User: The target is a PaaI family thioesterase from Lysinibacillus endophyticus, and the binder is an antibody Fv.

Target sequence: MTSEYISPFWEHISLKVTLSADGKSEVTIPVQKEVLNFGGNVQGGVIATLIDVATGSAVASILSEGQKIVTTDLTIHYVLPGQGKMLTGKGHIKHKGRTLAVANGEVFNDAGQLIALGSASFRIIE

Starting antibody: VH: QVQLVQSGAEVKKPGASVKVSCKASGYTFTDSKISWVRQAPGQGIEWMGWILPLAGKTNYAQKVQGRVTMTTDRSTSTAYMDLRSLRSDDTAVYYCARKFVNQFAPANHGYGMSVWGQGTTVTVSS VL: DVVMTQSPLSLPVTLGQPASISCRSSQSLLHSNGNNYLNWFQQRPGQSPRRLIYKASNRSSGVPDRFSGSGSGTDFTLKISRVEAEDVGFYYCMQNVQSPYTFGGGTKVEIK

Co-folded model of the target and the binder:
Amino acid sequence: MTSEYISPFWEHISLKVTLSADGKSEVTIPVQKEVLNFGGNVQGGVIATLIDVATGSAVASILSEGQKIVTTDLTIHYVLPGQGKMLTGKGHIKHKGRTLAVANGEVFNDAGQLIALGSASFRIIE
Amino acid sequence: QVQLVQSGAEVKKPGASVKVSCKASGYTFTDSKISWVRQAPGQGIEWMGWILPLAGKTNYAQKVQGRVTMTTDRSTSTAYMDLRSLRSDDTAVYYCARKFVNQFAPANHGYGMSVWGQGTTVTVSS
Amino acid sequence: DVVMTQSPLSLPVTLGQPASISCRSSQSLLHSNGNNYLNWFQQRPGQSPRRLIYKASNRSSGVPDRFSGSGSGTDFTLKISRVEAEDVGFYYCMQNVQSPYTFGGGTKVEIK
């Protein structure tokens, strides 16, 4: 399983999209020093990135050819410290209209604990 | 409209080089991977490689590894394919083709080679 | 490398009748994300290829609904429900699940 396109930021944090189909997604990062805050937990912004990418990837899985999306709103609720060997973001679409899409996302550690949850809305552009 | 316009036909001698251009219009150049393929007279289609304009990252087919360089000029939205040490079996029509790349799930769109250039005939003869 | 095998190599058809082209891969084209990365292209005489189908069964914009794709894993089929004169040309399958991207050998569709 490989992604042929990775932004420099995704490459830096070793972010991988491991599932994007039928309005669902799965995204992973290894917990490495590049993603940690000074307290040794995963940076809140990295967790937000996981949810942004998970929700965006879920929406992208059902876009028509040539459609693009941009994030218009991103809401994150942090419930546990980002710890473990790997964090997994899971996204699932909630709504797709002509110009608006909405998806929910959750982040889990490798022990299956919920780290964060959130939602995002996207503008669909042709 | 999305278009890929290639440079004109070339006649070369064995040992020479050829540089084929592929100018893109009608979309954001960095939103796409550009693939290069060729089709020898009366033959099927052979993939040569791809380039990601955003990062400049390339992947070349083993058959042409060491003889090919793919580049882009983002200011002119143009991709280039430079094939060196030409042989008579390099005689073919060379095509550029684009794959739309979504920043959230580029591997999952399957938009491989959705738009093709018109082709550039390269003839290698003594 | 993933070897793509098409059959038949030549397909003479009668106008208005169905046509079917097979493509078999040496490895599964089913990506871990649940998609089959198999494409179908049409190349009319003297023209560059045109994509008909992506992800095994999705029709590209502007492609008539008489074209359909099916299959999963290693076996895929392109069907034309009623062949028209403009459908003459070569048809190729291609995998883009892994590099190098590889094409089938092609199927020539011609009116008999």
């Amino acid at each position: 399983m490989t992604s042929e396109y990775i932004s420099p930021f995704w490459e830096h944090i070793s972010l991988k999209v491991t599932l994007s189909a039928d309005g669902k997604s799965e995204v992973t990062i290894p917990v490495q020093k590049e993603v940690l805050n000074f307290g040794g937990n995963v940076q809140g912004g990295v967790i937000a990135t996981l949810i942004d990418v998970a929700t965006g990837s879920a929406v992208a899985s059902i876009l028509s050819e040539g459609q693009k999306i941009v994030t218009t709103d991103l809401t994150i609720h942090y419930v546990l410290p980002g710890q473990g060997k790997m964090l997994t973001g899971k996204g699932h679409i909630k709504h797709k209209g002509r110009t608006l899409a909405v998806a929910n996302g959750e982040v889990f550690n490798d022990a299956g604990q919920l780290i964060a949850l959130g939602s995002a809305s996207f503008r669909i552009i042709e | 409209q999305v278009q890929l316009v290639q440079s004109g036909a070339e006649v070369k001698k064995p040992g020479a080089s050829v540089k084929v251009s592929c100018k893109a219009s009608g979309y954001t150049f960095t939103d796409s991977k550009i693939s290069w393929v060729r089709q020898a007279p009366g033959q099927g289609i052979e993939w040569m490689g791809w380039i990601l304009p955003l990062a400049g990252k390339t992947n070349y087919a083993q058959k042409v590894q060491g003889r090919v360089t793919m580049t882009t000029d983002r200011s002119t939205s143009t991709a280039y394919m430079d094939l060196r040490s030409l042989r008579s079996d390099d005689t073919a029509v060379y095509y550029c083709a684009r794959k739309f790349v979504n920043q959230f799930a580029p591997a999952n769109h399957g938009y491989g080679m959705s738009v093709w250039g018109q082709g550039t005939t390269v003839t290698v003869s003594s | 490398d993933v070897v793509m095998t098409q059959s038949p190599l030549s397909l003479p058809v009668t106008l208005g009748q169905p046509a079917s082209i097979s493509c078999r891969s040496s490895q599964s084209l089913l990506h871990s994300n649940g998609n089959n990365y198999l494409n179908w292209f049409q190349q009319r005489p003297g023209q560059s290829p045109r994509r008909l189908i992506y992800k095994a069964s999705n029709r590209s914009s502007g492609v008539p609904d008489r074209f359909s794709g099916s299959g999963s894993g290693t076996d895929f089929t392109l069907k034309i429900s009623r062949v028209e004169a403009e459908d003459v040309g070569f048809y190729y399958c291609m995998q883009n699940v892994q590099s190098p991207y590889t094409f089938g050998g092609g199927t020539k569709v011609e009116i008999k």

What does the site look like?

Model: It combines helical residues, including Trp10, Asp52, Val53, Gly56 and Ser57, with strand residues such as Val17, Lys68, Ile69, Thr71 and Phe122. Loops contribute Glu4 to Ile6 and Leu63 to Gln67. Every structure and outcome here is predicted, with no binding measurements behind it.

Numbering is sequential along each chain. H: and L: mark the antibody's heavy and light chains, and unprefixed residues belong to the target. The template is the best design so far, initially the starting antibody.

User: True or false: H:Lys99→Arg/L:Ser61→Gly changes binding very little.

Model: True, as predicted, so the template stays. In CDR-H3, arginine keeps the positive charge and the salt bridge to Glu4. In CDR-L2, glycine gives up only a glancing contact with Glu65.

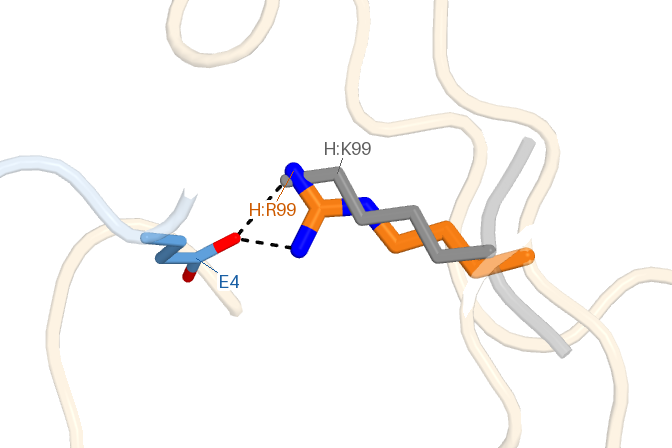
H:Lys99→Arg is shown beside Glu4, with the old side chain gray, the new one orange and the target blue. Here and below, any dashes link polar atoms that lie close in one sampled model; the description keeps to bonds found in a majority of the models.

User: Does H:Leu54→Ile/H:Ala107→Leu bind less well than the template?

Model: No, it is predicted to bind about as well, and is not adopted. Neither residue at H:54, in CDR-H2, holds a steady contact. H:Leu107 in CDR-H3 only grazes Thr2 and Val17, while H:Lys57 settles against Tyr5. The added bulk seems to find little to grip.

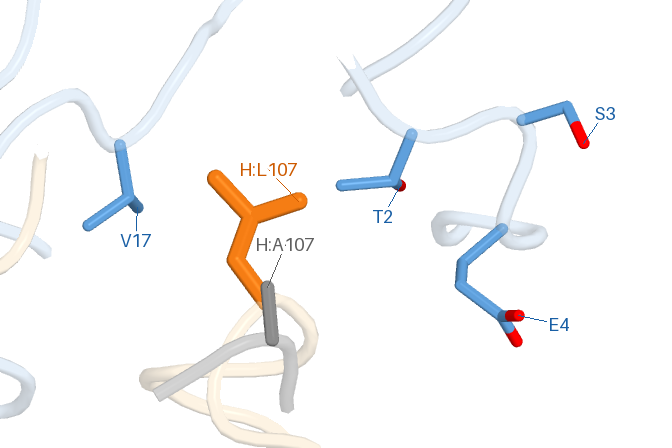
H:Ala107→Leu is shown with Thr2, Ser3, Glu4 and Val17.

User: What does H:Asp31→Asn/H:Phe104→Val do to affinity?

Model: It lowers predicted affinity sharply, leaving no reliable bound arrangement. In the template, H:Asp31 in CDR-H1 forms a salt bridge with Lys68, and H:Phe104 in CDR-H3 lies against Asp52, Val53, Gly56, Ile69 and Phe122. Asparagine lacks the charge and valine the reach, so either could be responsible.

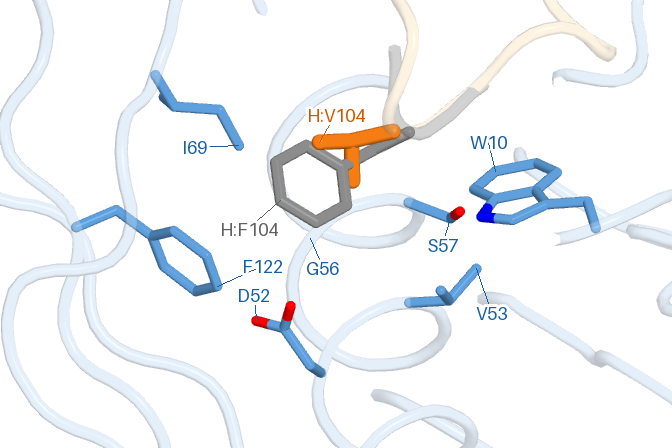
H:Phe104→Val is shown with Asp52, Val53, Gly56, Ile69 and Phe122.

User: How would H:Ala55→Ser/H:Phe104→Tyr/H:Ala107→Leu/L:Val97→Leu change the interaction?

Model: It is expected to strengthen it, and this variant becomes the template. H:Tyr104 keeps the ring's packing and the backbone hydrogen bond to Ser57, and adds hydrogen bonds to Asp52 and Thr71. H:Asn102 now bonds to the Gln67 backbone, though H:Lys99 loses Glu4. H:Ser55 and L:Leu97 have no steady contact, and H:Leu107 just brushes Ser3. The hydroxyl is a plausible cause, but it is not tested alone.

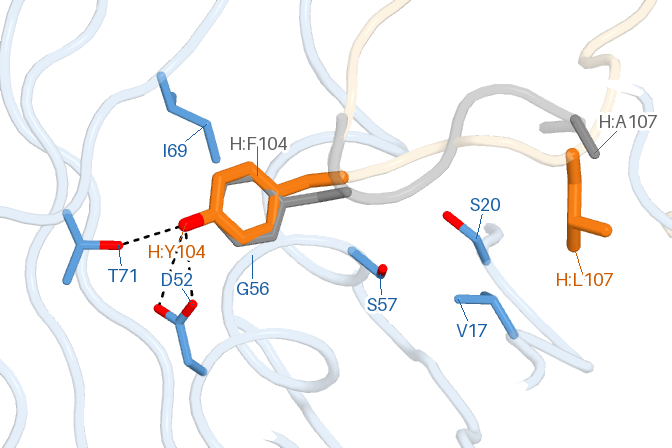
H:Phe104→Tyr/H:Ala107→Leu is shown with Val17, Asp52, Ser57, Ile69 and Thr71.

User: Does H:Tyr111→Leu/L:Tyr101→Asp leave binding unchanged?

Model: No, predicted binding goes down. H:Tyr111 in CDR-H3 rests on Glu65, which leucine hardly reaches. L:Tyr101 in CDR-L3 loses its hydrogen bond to Glu4, and aspartate may repel that acid. H:Phe100 also slips off Glu65 and Gln67, and H:Asn102 loses its bond.

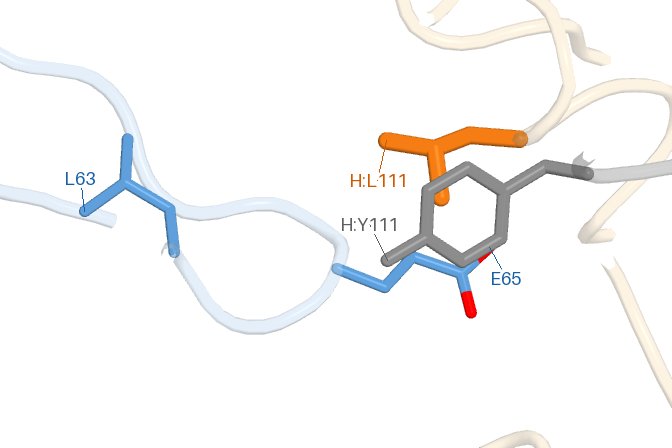
H:Tyr111→Leu is shown with Leu63 and Glu65.

User: Rate H:Asn102→Asp/H:Pro106→Asp: helps, hurts or neutral?

Model: It hurts, in the prediction. Aspartate at H:102 leans on Lys68 but loses the Gln67 backbone bond, perhaps because it lacks asparagine's donor group. H:106 trades nonpolar packing on Trp10 and Val17 for contact with Tyr5 and a hydrogen bond to Ser3. Between them, H:Tyr104 loses its backbone bond to Ser57.

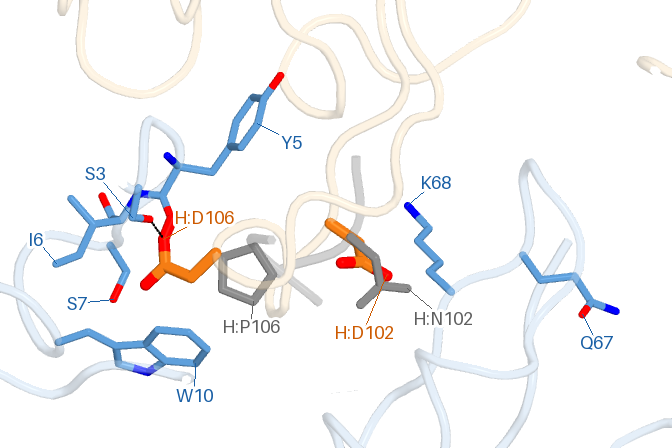
H:Asn102→Asp/H:Pro106→Asp is shown with Ser3, Tyr5, Trp10, Gln67 and Lys68.

User: True or false: H:Lys33→Arg/H:Val101→Leu/H:Leu107→Pro/H:Ser114→Ala makes little difference.

Model: False; modelled binding deteriorates. H:33 in CDR-H1 loses its salt bridge to Glu4. H:101 still packs on Tyr5, while H:107 and H:114 remain marginal. The lost bridge may matter, or proline may constrain CDR-H3, but this variant cannot separate them.

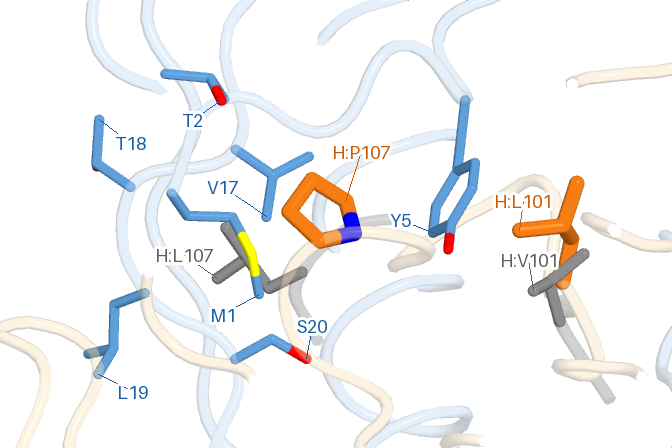
H:Val101→Leu/H:Leu107→Pro is shown with Thr2, Tyr5, Val17 and Ser20.

User: Does H:Phe100→Tyr/H:Val101→Gly bind less well than the template?

Model: Yes, it is predicted to bind less well. H:Phe100 spans Glu65 through Lys68, whereas tyrosine covers only Glu65 and Gly66. Glycine removes the side chain that rests on Tyr5, and may also loosen CDR-H3.

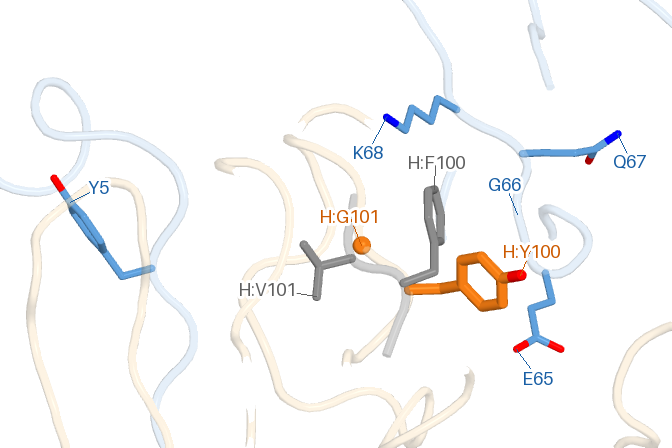
H:Phe100→Tyr/H:Val101→Gly is shown with Tyr5 and Glu65 through Lys68.

User: What does H:Val101→Leu/H:Pro106→Thr/H:Leu107→Val/H:Ser114→Ile do to affinity?

Model: It lowers the computed affinity. H:Leu101 leaves Tyr5, H:Ile114 loses a faint touch on Glu65, and the H:Phe100 contact with Glu65 and H:Asn102 bond to Gln67 disappear. H:Thr106 keeps Trp10 and Val17, and H:Val107 gains Thr2 and Glu4, but that apparently does not compensate.

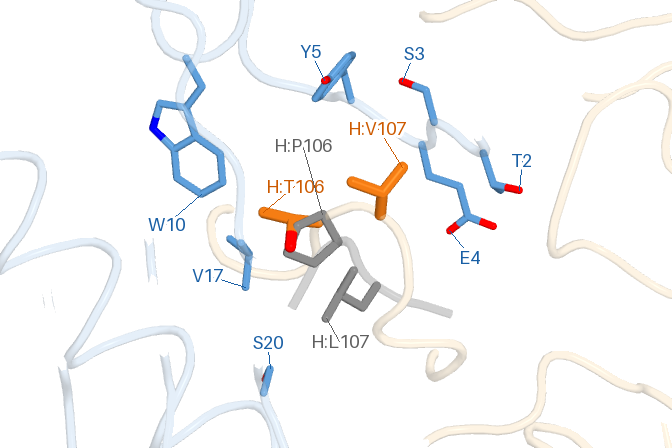
H:Pro106→Thr/H:Leu107→Val is shown with Thr2, Glu4, Trp10 and Val17.

User: How would H:Leu54→Ile/H:Lys99→Glu change the interaction?

Model: It would strengthen the modelled interaction, making this the new template. H:Ile54 now meets Ile6, a good nonpolar match that leucine does not make. H:Tyr104 shifts its packing from Asp52 to Trp10, while H:Phe100 loses Gln67 and H:Pro106 loses Val17. H:99 has no steady contact before or after, so contacts do not explain its role. The same isoleucine appeared in a neutral variant, so context probably matters.

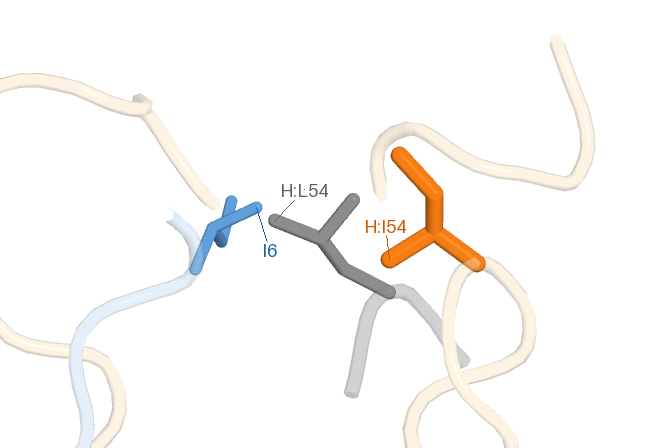
H:Leu54→Ile is shown beside Ile6.

User: Does H:Tyr104→Phe/H:Leu107→Ala leave binding unchanged?

Model: No, expected binding goes down. Phenylalanine packs on the same residues but loses the hydrogen bonds to Asp52, Thr71 and Ser57. Alanine keeps a backbone bond with Glu4 but no longer reaches Tyr5, and H:Lys57 loses a salt bridge to Glu11. This fits a useful hydroxyl, although the shorter H:107 may contribute.

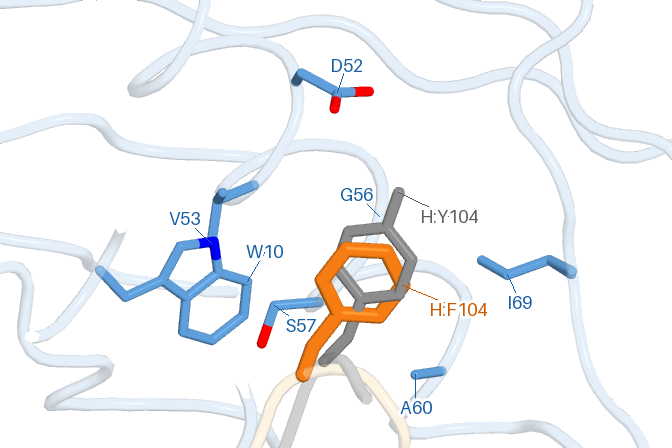
H:Tyr104→Phe is shown with Trp10, Asp52, Val53, Ser57 and Ile69.

User: Rate H:Lys33→Arg/H:Lys57→Tyr: helps, hurts or neutral?

Model: It helps, by prediction, and becomes the template. H:57 in CDR-H2 exchanges its salt bridge to Glu11 for packing on Tyr5. An aromatic neighbor may be worth more here than a charge pair. H:33 has no steady contact as either residue in this setting, though an indirect effect remains possible.

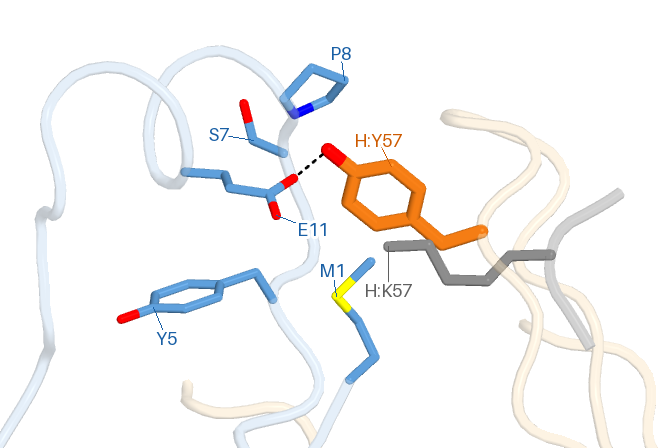
H:Lys57→Tyr is shown with Tyr5, Pro8 and Glu11.

User: True or false: H:Phe100→Trp/H:Tyr104→Trp/H:Leu107→His/H:His109→Tyr changes binding very little.

Model: False; predicted binding deteriorates greatly, and the antibody shifts on the target. H:Trp104 still packs but loses the hydrogen bonds to Asp52 and Thr71. H:Trp100 swaps Lys68 for Gln67, H:His107 leaves Glu4 and Tyr5, and H:Tyr109 loses a slight touch on Ser20. H:Gln103 also releases the Ile69 backbone. The larger rings may not fit the original arrangement.

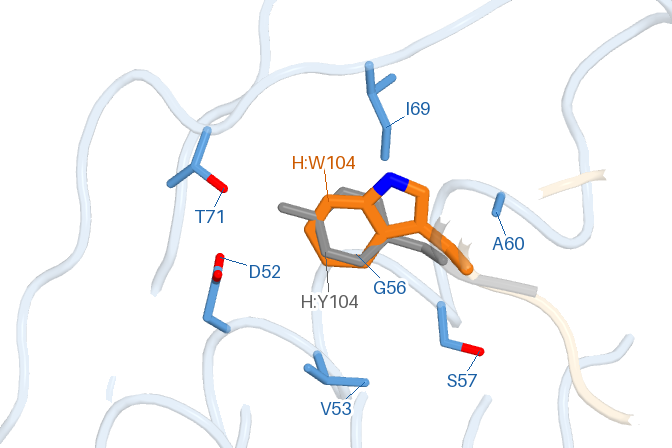
H:Tyr104→Trp is shown with Asp52, Val53, Gly56, Ile69 and Thr71.

User: Does H:Arg33→Tyr/H:Tyr57→Trp/H:Tyr104→Leu/H:Ser114→Ala bind less well than the template?

Model: Yes, far less well in the prediction, with no dependable placement on the target. Leucine at H:104 offers neither ring nor hydroxyl, making it a likely contributor. Tryptophan could also disturb the fit of H:57 against Tyr5. H:33 and H:114 have little or no contact to lose.

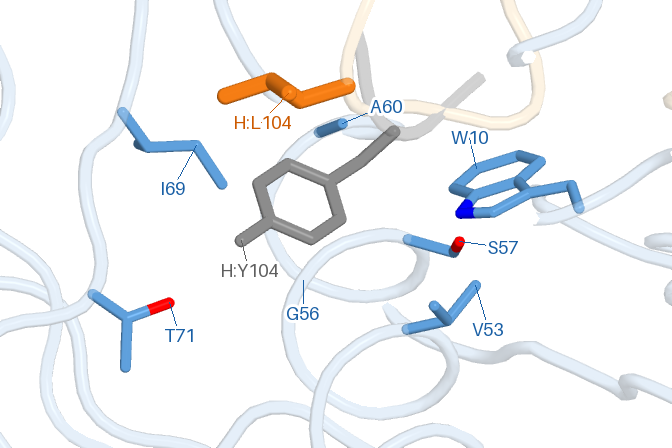
H:Tyr104→Leu is shown with Trp10, Val53, Gly56, Ile69 and Thr71.

User: What does H:Asn59→Tyr/H:Tyr104→Phe do to affinity?

Model: It lowers predicted affinity greatly. H:59 in CDR-H2 makes no steady contact either way. H:Phe104 still packs and keeps its backbone bond to Ser57, but cannot hydrogen-bond to Asp52 and Thr71. The missing hydroxyl is the clearest suspect, though contacts alone do not explain the size of the drop.

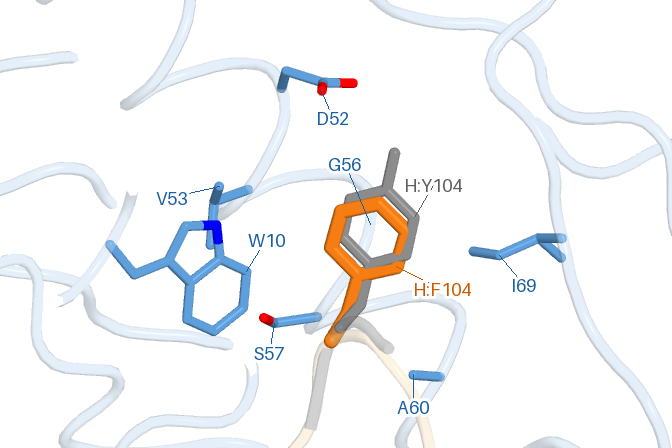
H:Tyr104→Phe is shown with Trp10, Asp52, Gly56, Ser57 and Ile69.

User: Which design is best overall?

Model: The current template, which carries H:Lys33→Arg/H:Leu54→Ile/H:Ala55→Ser/H:Lys57→Tyr/H:Lys99→Glu/H:Phe104→Tyr/H:Ala107→Leu/L:Val97→Leu. It is predicted to bind far better than the starting antibody, with moderate confidence in the modelled interface.

Final sequence: VH: QVQLVQSGAEVKKPGASVKVSCKASGYTFTDSRISWVRQAPGQGIEWMGWILPISGYTNYAQKVQGRVTMTTDRSTSTAYMDLRSLRSDDTAVYYCAREFVNQYAPLNHGYGMSVWGQGTTVTVSS VL: DVVMTQSPLSLPVTLGQPASISCRSSQSLLHSNGNNYLNWFQQRPGQSPRRLIYKASNRSSGVPDRFSGSGSGTDFTLKISRVEAEDVGFYYCMQNLQSPYTFGGGTKVEIK

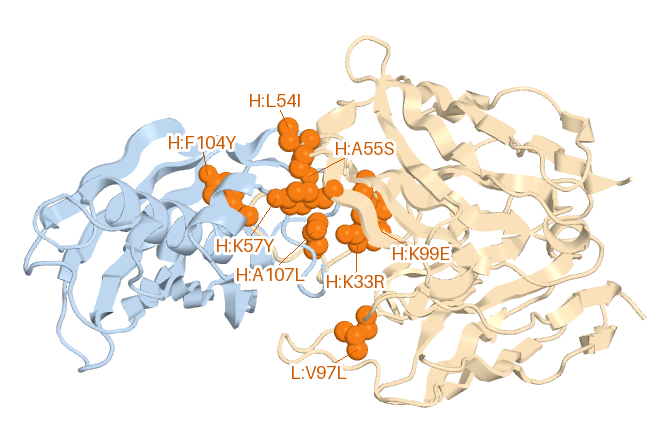
The final complex shows the target in pale blue, the binder in pale orange and the changed side chains as orange spheres.

User: What does this target want from a binder?

Model: The predictions favor tyrosine at H:104, with its ring against Val53, Gly56 and Ile69 and its hydroxyl reaching Asp52 and Thr71. Around it, they favor H:Phe100 and H:Tyr111 on the Glu65 loop, and the amides H:Asn102 and H:Gln103 bonding to the backbone of Gln67 and Ile69. Complementary charges pair H:Asp31 with Lys68 and L:Arg51 with Glu65. The stretch from Glu4 to Ile6 suits aromatic and aliphatic side chains, namely H:Tyr57, H:Leu52, H:Val101 and H:Leu107, while H:Pro106 covers Val17.

The predictions argue against dropping the H:104 hydroxyl or replacing that ring with tryptophan or an aliphatic group. They also disfavor enlarging H:100, replacing H:Val101, shrinking H:111, and putting aspartate at H:102, H:106 or L:101. Every variant combines changes, so each preference is an inference, with tyrosine at H:104 the best supported.